Scientist: The target is the LPS assembly lipoprotein LptE from the Burkholderia cepacia complex: MTKEGRRFLTRALALAGIAISLSACGFKLRGQQNYVFKQLTIVGAEPSLAIRIKRFVEAGSDTRIVETIEDADAVLRISESRNQSVLARNSKSKNGTVQEYQLDYTMEYALTSADGTLLIAPSAIVLNRGMLYNTKYQAAKELEASLLYSNMQDDAASQIMRRFSTVHSLRPAPTEVQPSIAPLGPPAPPF

The starting design is a 63-residue minibinder: SIRERIERYKQQNRRLQQQIQQLIRELFRSGGNDPERRRRIQRLRQQQQQINQQIFRLLLQLP

Co-folded model of the target and the binder:
């Protein structure tokens, strides 16, 4: 066997080893998240919210929603509330009474492992939208309010899902637990 | 059970929400110049807020 043939065989074996190692590591596909928890249960959500979160999670990750805590790696504990505020100042009115409303949406959440270990500390997302309401167009304005709440619901769910990617262990050290986020802003950047 | 307590609180919140919606309609009909109705709405929202805090506290206690 020539020196050139031995060097080629050595290089070929090294490249094969590198290729096998890269295949074994598994590359994440673009547009898919790989969270450390693979089976997630949702508690506290109304059925429509739970279905919406399931669609987001299962479309964007290898994580699956399961029905019970016994089957889960992690538990999303979540609730939502909706409020309306009637603003004191009226807008000018031509043919009816026009009132300014602020539509408020709050989503409270925490993420725990199945054994209750905190992964994301209790947090809140507070969103609002303004809306002008006129009784002459009641059905159209009720539909607009429904769409605004759905938009805020999607916004809040997206913010929560972005926080899922910041969790790197199901058994974090106390300093690795993702912090509570105040209701005035989006989630803090992961560190 | 914790789940039964959560459901009772949610039911209480739904009743409060109905009362708030009625007061908002009355306030709207009066042009917004009814300080007593505004105070009543605020009190009921504070009660809802306290109940929402209890609901979430119970959610954290679920096994």
């Amino acid at each position: 066997m020539t020196k050139e043939g031995r060097r080629f065989l050595t290089r070929a074996l090294a490249l094969a080893g590198i290729a096998i190692s890269l295949s074994a590591c598994g590359f994440k596909l673009r547009g898919q998240q790989n969270y450390v928890f693979k089976q997630l249960t949702i508690v506290g959500a109304e059925p429509s919210l739970a279905i919406r979160i399931k669609r987001f999670v299962e479309a964007g990750s290898d994580t699956r929603i399961v029905e019970t805590i016994e089957d889960a790696d992690a538990v999303l504990r979540i609730s939502e509330s909706r409020n309306q505020s009637v603003l004191a100042r009226n807008s000018k009115s031509k043919n009816g009474t026009v009132q300014e409303y602020q539509l408020d949406y709050t989503m409270e959440y925490a993420l725990t492992s199945a054994d209750g270990t905190l992964l994301i500390a209790p947090s809140a997302i507070v969103l609002n939208r303004g809306m002008l309401y006129n009784t002459k167009y009641q059905a159209a304005k009720e539909l607009e309010a429904s769409l605004l709440y759905s938009n805020m619901q999607d916004d809040a769910a997206s913010q929560i899902m972005r926080r899922f990617s910041t969790v790197h262990s199901l058994r974090p050290a106390p300093t690795e637990v993702q912090p509570s986020i105040a209701p005035l802003g989006p989630p803090a950047p992961p560190f | 059970s914790i789940r039964e307590r959560i459901e009772r609180y949610k039911q209480q919140n739904r009743r409060l929400q109905q009362q708030i919606q009625q007061l908002i309609r009355e306030l709207f009909r009066s042009g917004g110049n009814d300080p007593e109705r505004r105070r009543r709405i605020q009190r009921l929202r504070q009660q809802q807020q306290q109940i929402n805090q209890q609901i979430f506290r119970l959610l954290l206690q679920l096994p």

How does it sit?

Colleague: All structures and outcomes here are computed predictions, so real binding may differ. Two helices lie against the target's strands and loops. In the first, binder Lys10 forms a salt bridge with target Glu46, while binder Ile24 and Phe28 meet target Val86, Gln99 and Tyr133. In the second, binder Phe56, Leu59 and Leu60 cover target Gly44, Glu108, Tyr109 and Pro122.

Scientist: With that binder as our template, what about arginine 45 to glutamine, glutamine 48 to methionine and glutamine 53 to arginine? Arg45 hydrogen-bonds to target Asn83 and Gln84, Gln48 grazes Asn83, and Gln53 has no lasting partner.

Colleague: This mutant outperforms the start in silico and becomes the template. Gln45 keeps the bond to target Gln84's backbone, Met48 brushes target Arg82, and binder Ile24 and Asn52 gain packing. A closer fit may explain it, though no single replacement can be credited.

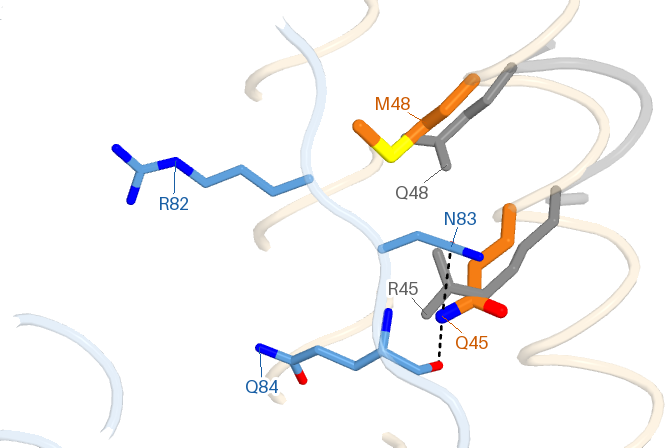
Arginine 45 to glutamine and glutamine 48 to methionine by target Arg82, Asn83 and Gln84, with old side chains gray, new ones orange and the target blue. Each close-up shows one of several predicted models, with close polar atoms joined by dashes; the description keeps to bonds found in a majority of the models.

Scientist: And isoleucine 24 to phenylalanine, arginine 25 to glutamate and leucine 60 to glutamate? Ile24 rests on target Gln84 and Val86, Arg25 pairs with target Glu142, and Leu60 meets target Pro122.

Colleague: They are predicted to be strongly deleterious. The binder sits differently, without the salt bridge or position 24's former packing. Extra bulk and charge repulsion could both contribute.

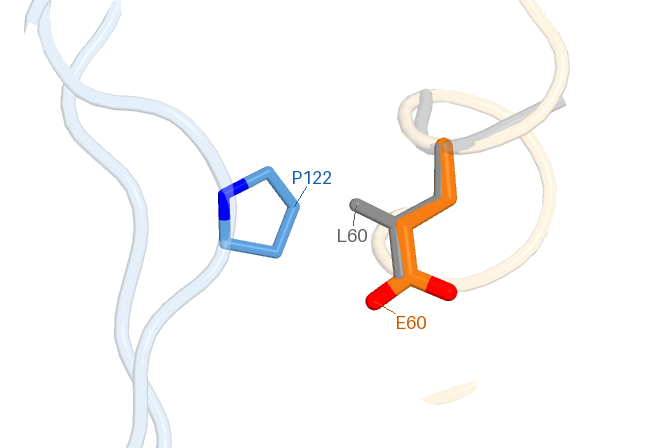
Leucine 60 to glutamate, overlaid beside target Pro122.

Scientist: What about glutamine 49 to lysine, asparagine 52 to threonine and phenylalanine 56 to tyrosine? Gln49 skims target Asn83, Asn52 hydrogen-bonds to target Ser81, and Phe56 covers target Glu108, Tyr109 and Pro122.

Colleague: The mutant underperforms badly in silico, with no reliable placement. Threonine's lower helix propensity or tyrosine's hydroxyl might disturb the fit.

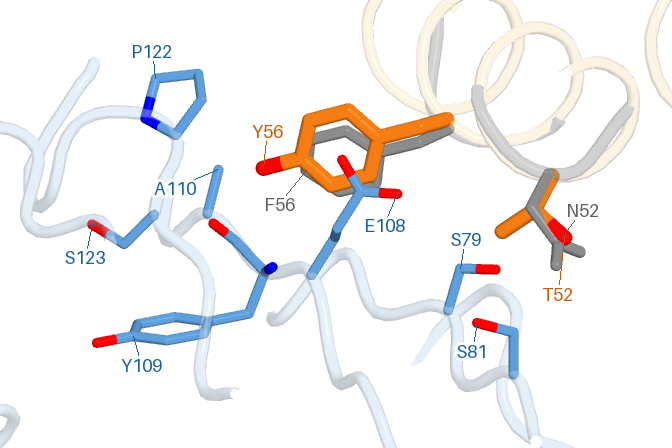
Phenylalanine 56 to tyrosine and asparagine 52 to threonine, overlaid near target Ser81, Glu108 and Pro122.

Scientist: Suppose we take arginine 38 to glutamine, glutamine 49 to glutamate and leucine 59 to proline? Arg38 bonds to the target backbone at Val86 and Leu87, Gln49 brushes target Asn83, and Leu59 contacts target Val43, Gly44 and Arg77.

Colleague: That is expected to hurt greatly, and the binder's position becomes uncertain. Proline plausibly disrupts the second helix, though its effect isn't isolated.

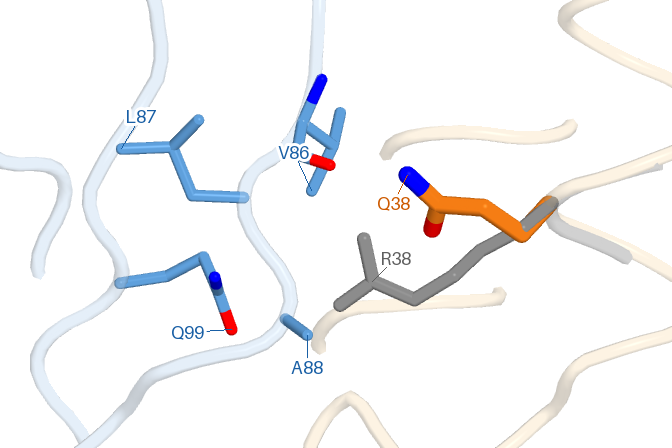
Arginine 38 to glutamine, overlaid near target Val86, Leu87 and Ala88.

Scientist: How about just isoleucine 24 to valine, where the first helix leans on target Gln84 and Val86?

Colleague: It underperforms the template in silico. Val24 meets target Tyr101 instead, and binder Gln21 loses its hydrogen bond to target Gln84. Valine may be too short to reach Gln84.

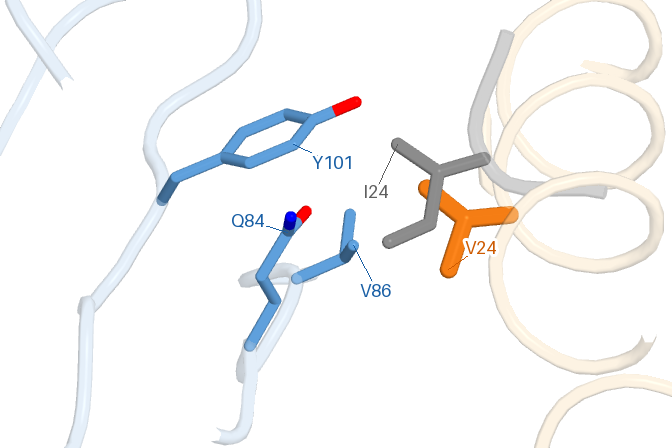
Isoleucine 24 to valine among target Gln84, Val86 and Tyr101.

Scientist: And glutamine 17 to glutamate, glutamine 50 to arginine and leucine 59 to isoleucine? Gln17 grazes target Arg82 and Gln84, Gln50 has no regular partner, and Leu59 lies against target Val43 and Gly44, its backbone bonded to target Arg77.

Colleague: These are predicted to be beneficial, and all enter the template. Ile59 keeps those contacts and adds packing against target Arg77, as does binder Leu60. Glu17 and Arg50 make no stable contact, so a snugger helix end is a plausible but unproven cause.

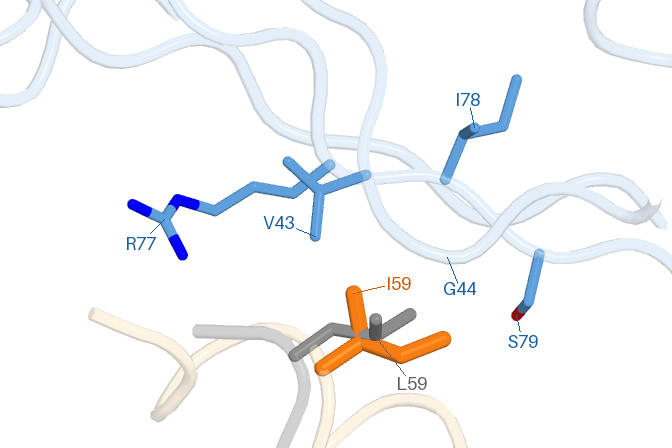
Leucine 59 to isoleucine beside target Val43, Gly44 and Arg77.

Scientist: What of arginine 53 to glutamine, leucine 62 to glutamine and proline 63 to leucine? Arg53 now touches target Leu184. In the tail, Leu62 contacts target Val43 and Arg77, and Pro63 skims target Ile69 and Arg77.

Colleague: The mutant underperforms severely in silico and finds no dependable pose. Making Leu62 polar may remove a hydrophobic anchor on target Val43.

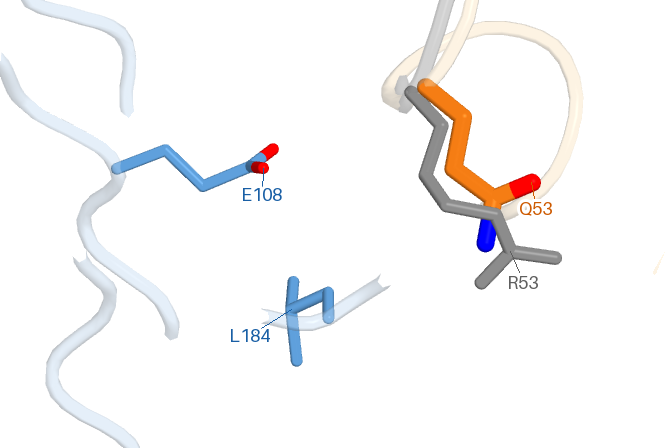
Arginine 53 to glutamine, overlaid near target Glu108 and Leu184.

Scientist: And asparagine 13 to serine, at a first-helix position with no persistent target contact?

Colleague: It is expected to help and joins the template. Ser13 has no partner either, although binder Met48 now settles against target Asn83. The contacts don't clearly explain the gain.

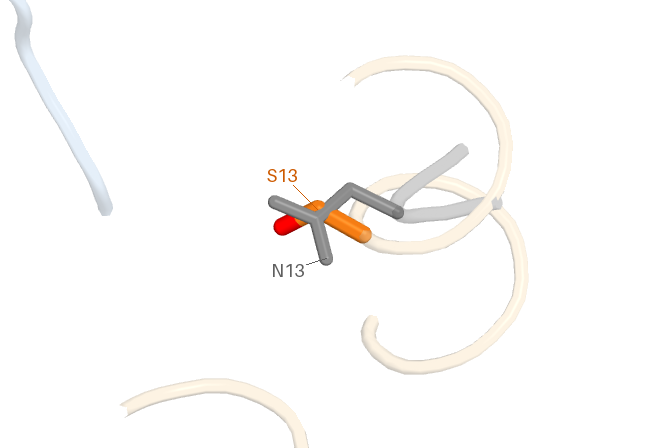
Asparagine 13 to serine, with no target residue close enough to draw.

Scientist: What does glutamine 49 to lysine do alone? Gln49 only brushes target Asn83.

Colleague: It is predicted to be deleterious. Lys49 loses that touch, while binder Arg25 gains a salt bridge to target Glu142, which leaves the cause unclear.

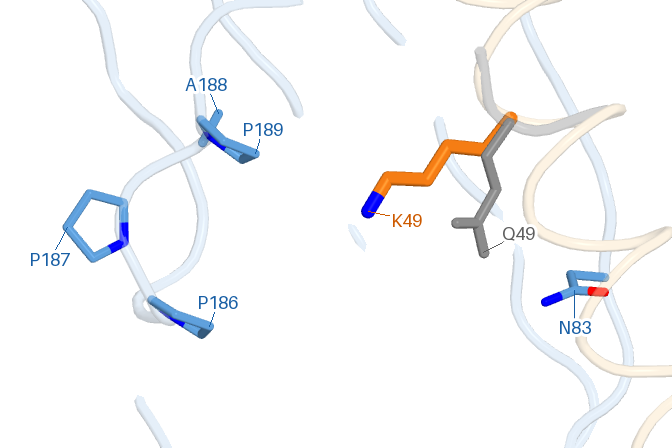
Glutamine 49 to lysine near target Asn83, Pro186 and Pro187.

Scientist: Consider arginine 38 to tyrosine, phenylalanine 56 to asparagine and leucine 60 to phenylalanine. Arg38 now just skims the target around Val86, Phe56 covers target Ile78, Ser79, Glu108 and Tyr109, and Leu60 meets target Arg77 and Pro122.

Colleague: Together they are expected to hurt substantially. Asn56 hydrogen-bonds to target Glu108 and Phe60 reaches target Tyr109, but the binder shifts and its Ile59 loses target Val43 and Arg77. A ring at 60 apparently cannot substitute for one at 56.

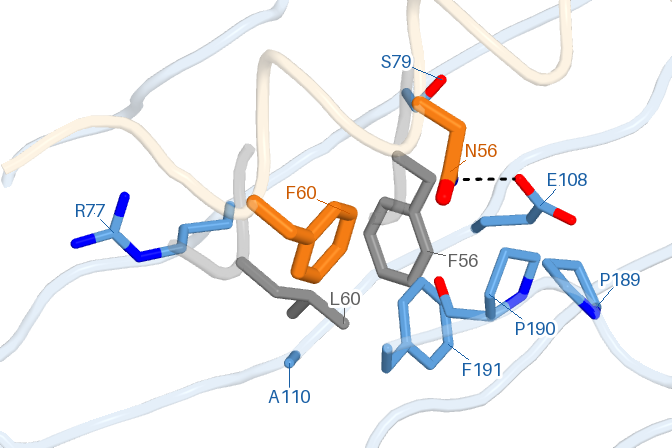
Phenylalanine 56 to asparagine and leucine 60 to phenylalanine near target Arg77, Ser79 and Glu108.

Scientist: And isoleucine 41 to alanine, asparagine 52 to threonine and arginine 53 to lysine? Ile41 has no regular target partner, Asn52 rests on target Ser81, and Arg53 grazes target Glu108 and Pro186.

Colleague: In silico, this mutant underperforms by a wide margin. Lys53 forms a salt bridge with target Glu108, but in a different pose, with Thr52 on target Ser79. The new pairing seemingly cannot make up for the original fit.

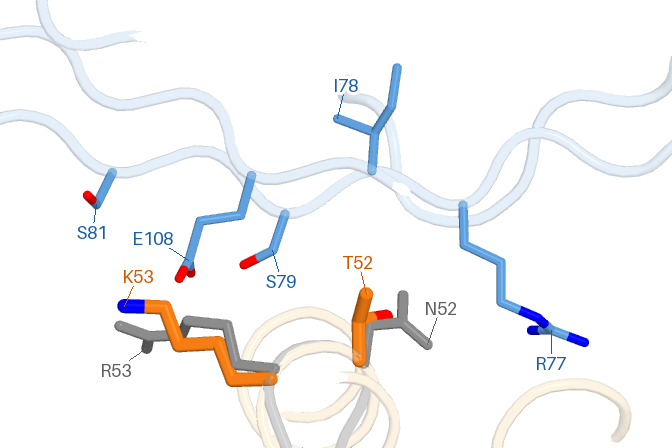
Arginine 53 to lysine and asparagine 52 to threonine, overlaid near target Ser79, Ser81 and Glu108.

Scientist: What about methionine 48 to tryptophan, leucine 60 to isoleucine and proline 63 to valine? Met48 lies on target Asn83, Leu60 on target Arg77 and Pro122, and Pro63 lightly touches target Ile69 and Arg77.

Colleague: The combination is predicted to be highly deleterious. Yet Trp48 spreads across target Ser81, Arg82 and Asn83, and Ile60 keeps target Pro122, so the contacts offer little explanation.

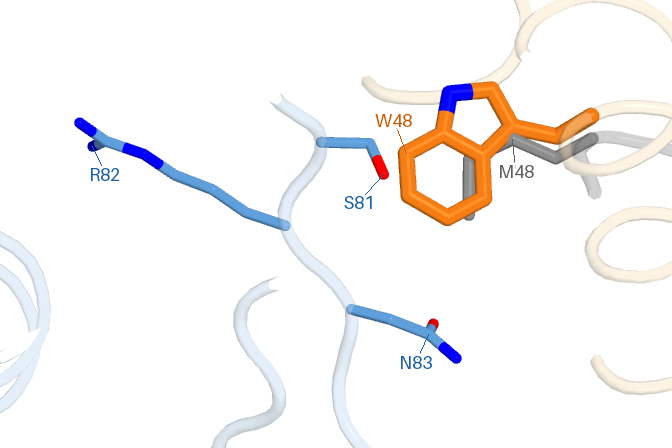
Methionine 48 to tryptophan beside target Ser81, Arg82 and Asn83.

Scientist: And arginine 38 to glutamate, phenylalanine 56 to tyrosine and isoleucine 59 to tyrosine? Arg38 brushes the target around Val86, Phe56 spans the strands at target Ile78 and Tyr109, and Ile59 fits against target Val43, Gly44 and Arg77.

Colleague: They are expected to hurt severely, and no convincing arrangement emerges. Both mutants carrying Tyr56 share that result, hinting that its hydroxyl fits poorly, but neither isolates it.

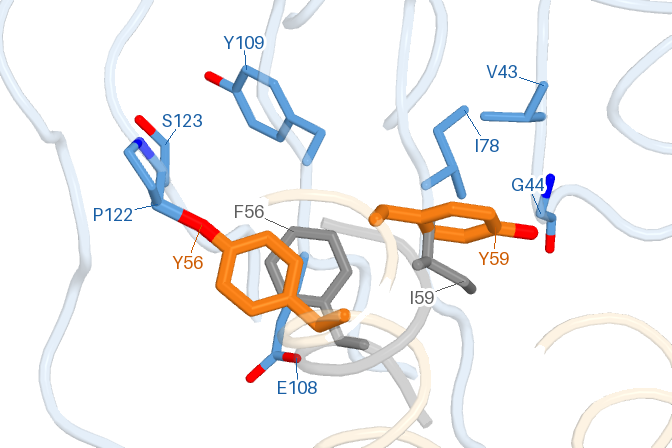
Phenylalanine 56 to tyrosine and isoleucine 59 to tyrosine near target Val43, Gly44 and Tyr109.

Scientist: How do arginine 38 to histidine, isoleucine 59 to valine and proline 63 to glutamate fare? Arg38 and Ile59 start with those same contacts, and Pro63 skims target Ile69 and Arg77.

Colleague: They are predicted to be neutral, so the template stays. His38 leans on target Val86, and Val59 preserves isoleucine's contacts, probably because it is similarly branched and nonpolar.

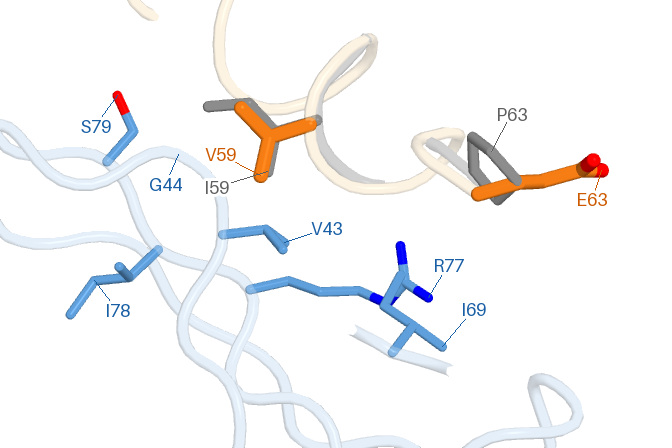
Isoleucine 59 to valine and proline 63 to glutamate near target Val43, Ile69 and Arg77.

Scientist: And phenylalanine 28 to methionine? The ring nestles among target Val86, Gln99, Tyr101 and Tyr133.

Colleague: It performs about like the template in silico and isn't kept. Met28 reaches the same residues, though a backbone bond to target Gln99 disappears. Hydrophobic bulk may matter more here than aromaticity.

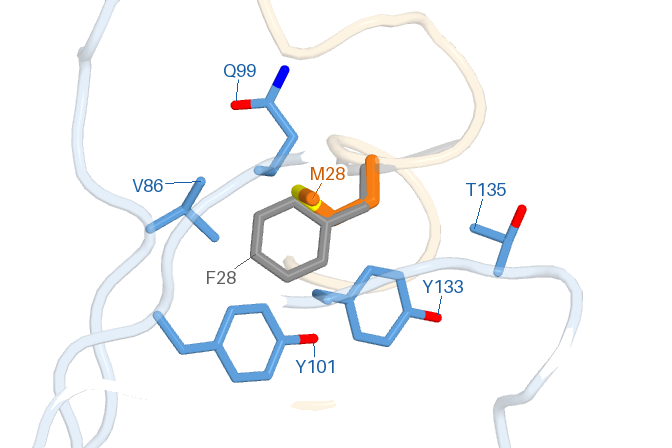
Phenylalanine 28 to methionine among target Val86, Gln99, Tyr101 and Tyr133.

Scientist: What of leucine 27 to asparagine, arginine 29 to serine and glutamine 49 to asparagine? Leu27 meets target Val86, Arg29 hydrogen-bonds to target Gln138, and Gln49 grazes target Asn83.

Colleague: This mutant greatly underperforms in silico. The pose shifts, Asn27 and Ser29 lack partners, and binder Ile24 and Phe28 leave target Val86. Polar asparagine may undo that hydrophobic cluster.

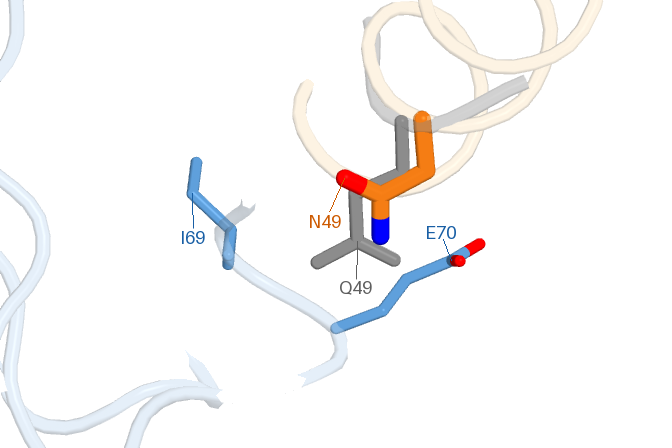
Glutamine 49 to asparagine, overlaid near target Ile69 and Glu70.

Scientist: And glutamine 42 to valine, asparagine 52 to serine and arginine 53 to lysine? Gln42 rests on target Phe191, Asn52 on target Ser81, and Arg53 skims target Glu108 and Pro186.

Colleague: These are predicted to be strongly deleterious. Ser52 hydrogen-bonds to target Ser81 and Glu108, but packing against target Phe191, Asn83 and Pro122 is lost at binder positions 42, 48 and 60. Those losses may outweigh the new bonds.

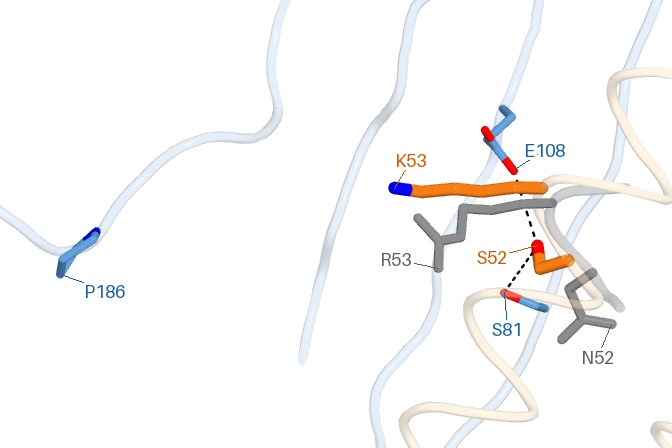
Asparagine 52 to serine and arginine 53 to lysine near target Ser81, Glu108 and Pro186.

Scientist: What about isoleucine 24 to leucine, starting from its contacts with target Gln84 and Val86?

Colleague: It is predicted to be neutral and isn't adopted. Leu24 loses target Val86 but, unlike valine, keeps Gln84, suggesting that reach matters.

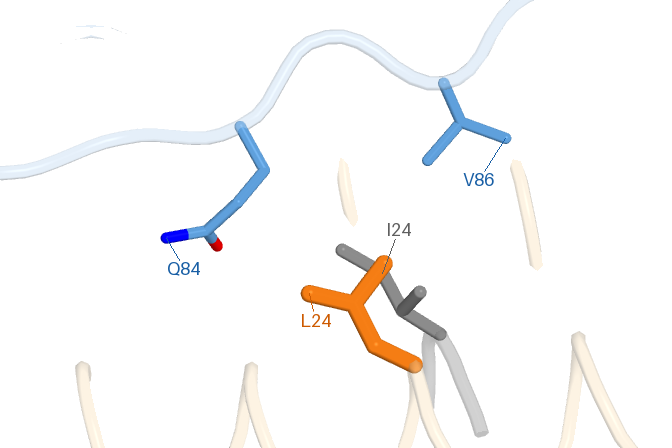
Isoleucine 24 to leucine beside target Gln84 and Val86.

Scientist: Which design comes out best?

Colleague: The template carrying Ser13, Glu17, Gln45, Met48, Arg50, Arg53 and Ile59, which far outperforms the start in silico and has a confidently predicted interface: SIRERIERYKQQSRRLEQQIQQLIRELFRSGGNDPERRRRIQRLQQQMQRINRQIFRLILQLP

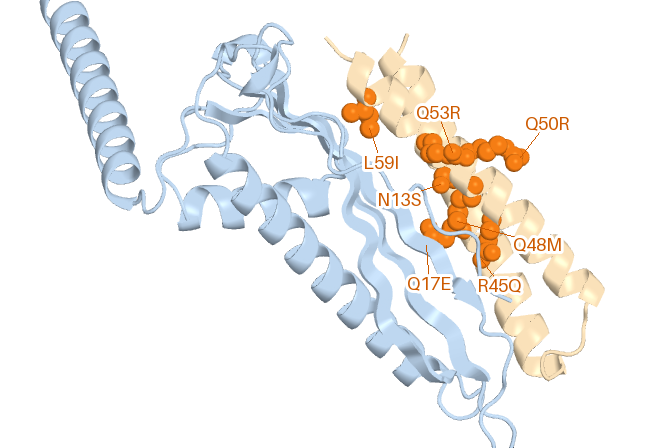
The whole complex, with the target pale blue, the binder pale orange and side chains differing from the start as orange spheres.

Scientist: So what does this target want from a binder?

Colleague: The predictions favor two hydrophobic patches. Binder Ile24, Leu27 and Phe28 surround target Val86, with leucine tolerated at 24 and methionine at 28. Binder Phe56, Ile59, Leu60 and Leu62 cover the region around target Val43, Arg77 and Tyr109, where a branched nonpolar residue suits position 59. Between them, binder Gln45, Met48 and Asn52 follow the target strand from Ser81 to Gln84, while binder Lys10 supplies a positive charge for target Glu46.

They disfavor valine at binder position 24 and lysine at 49. Less certainly, since these come in combinations, they argue against polar replacements at 27, 56, 60 and 62, proline or tyrosine at 59, and trading established packing for new hydrogen bonds.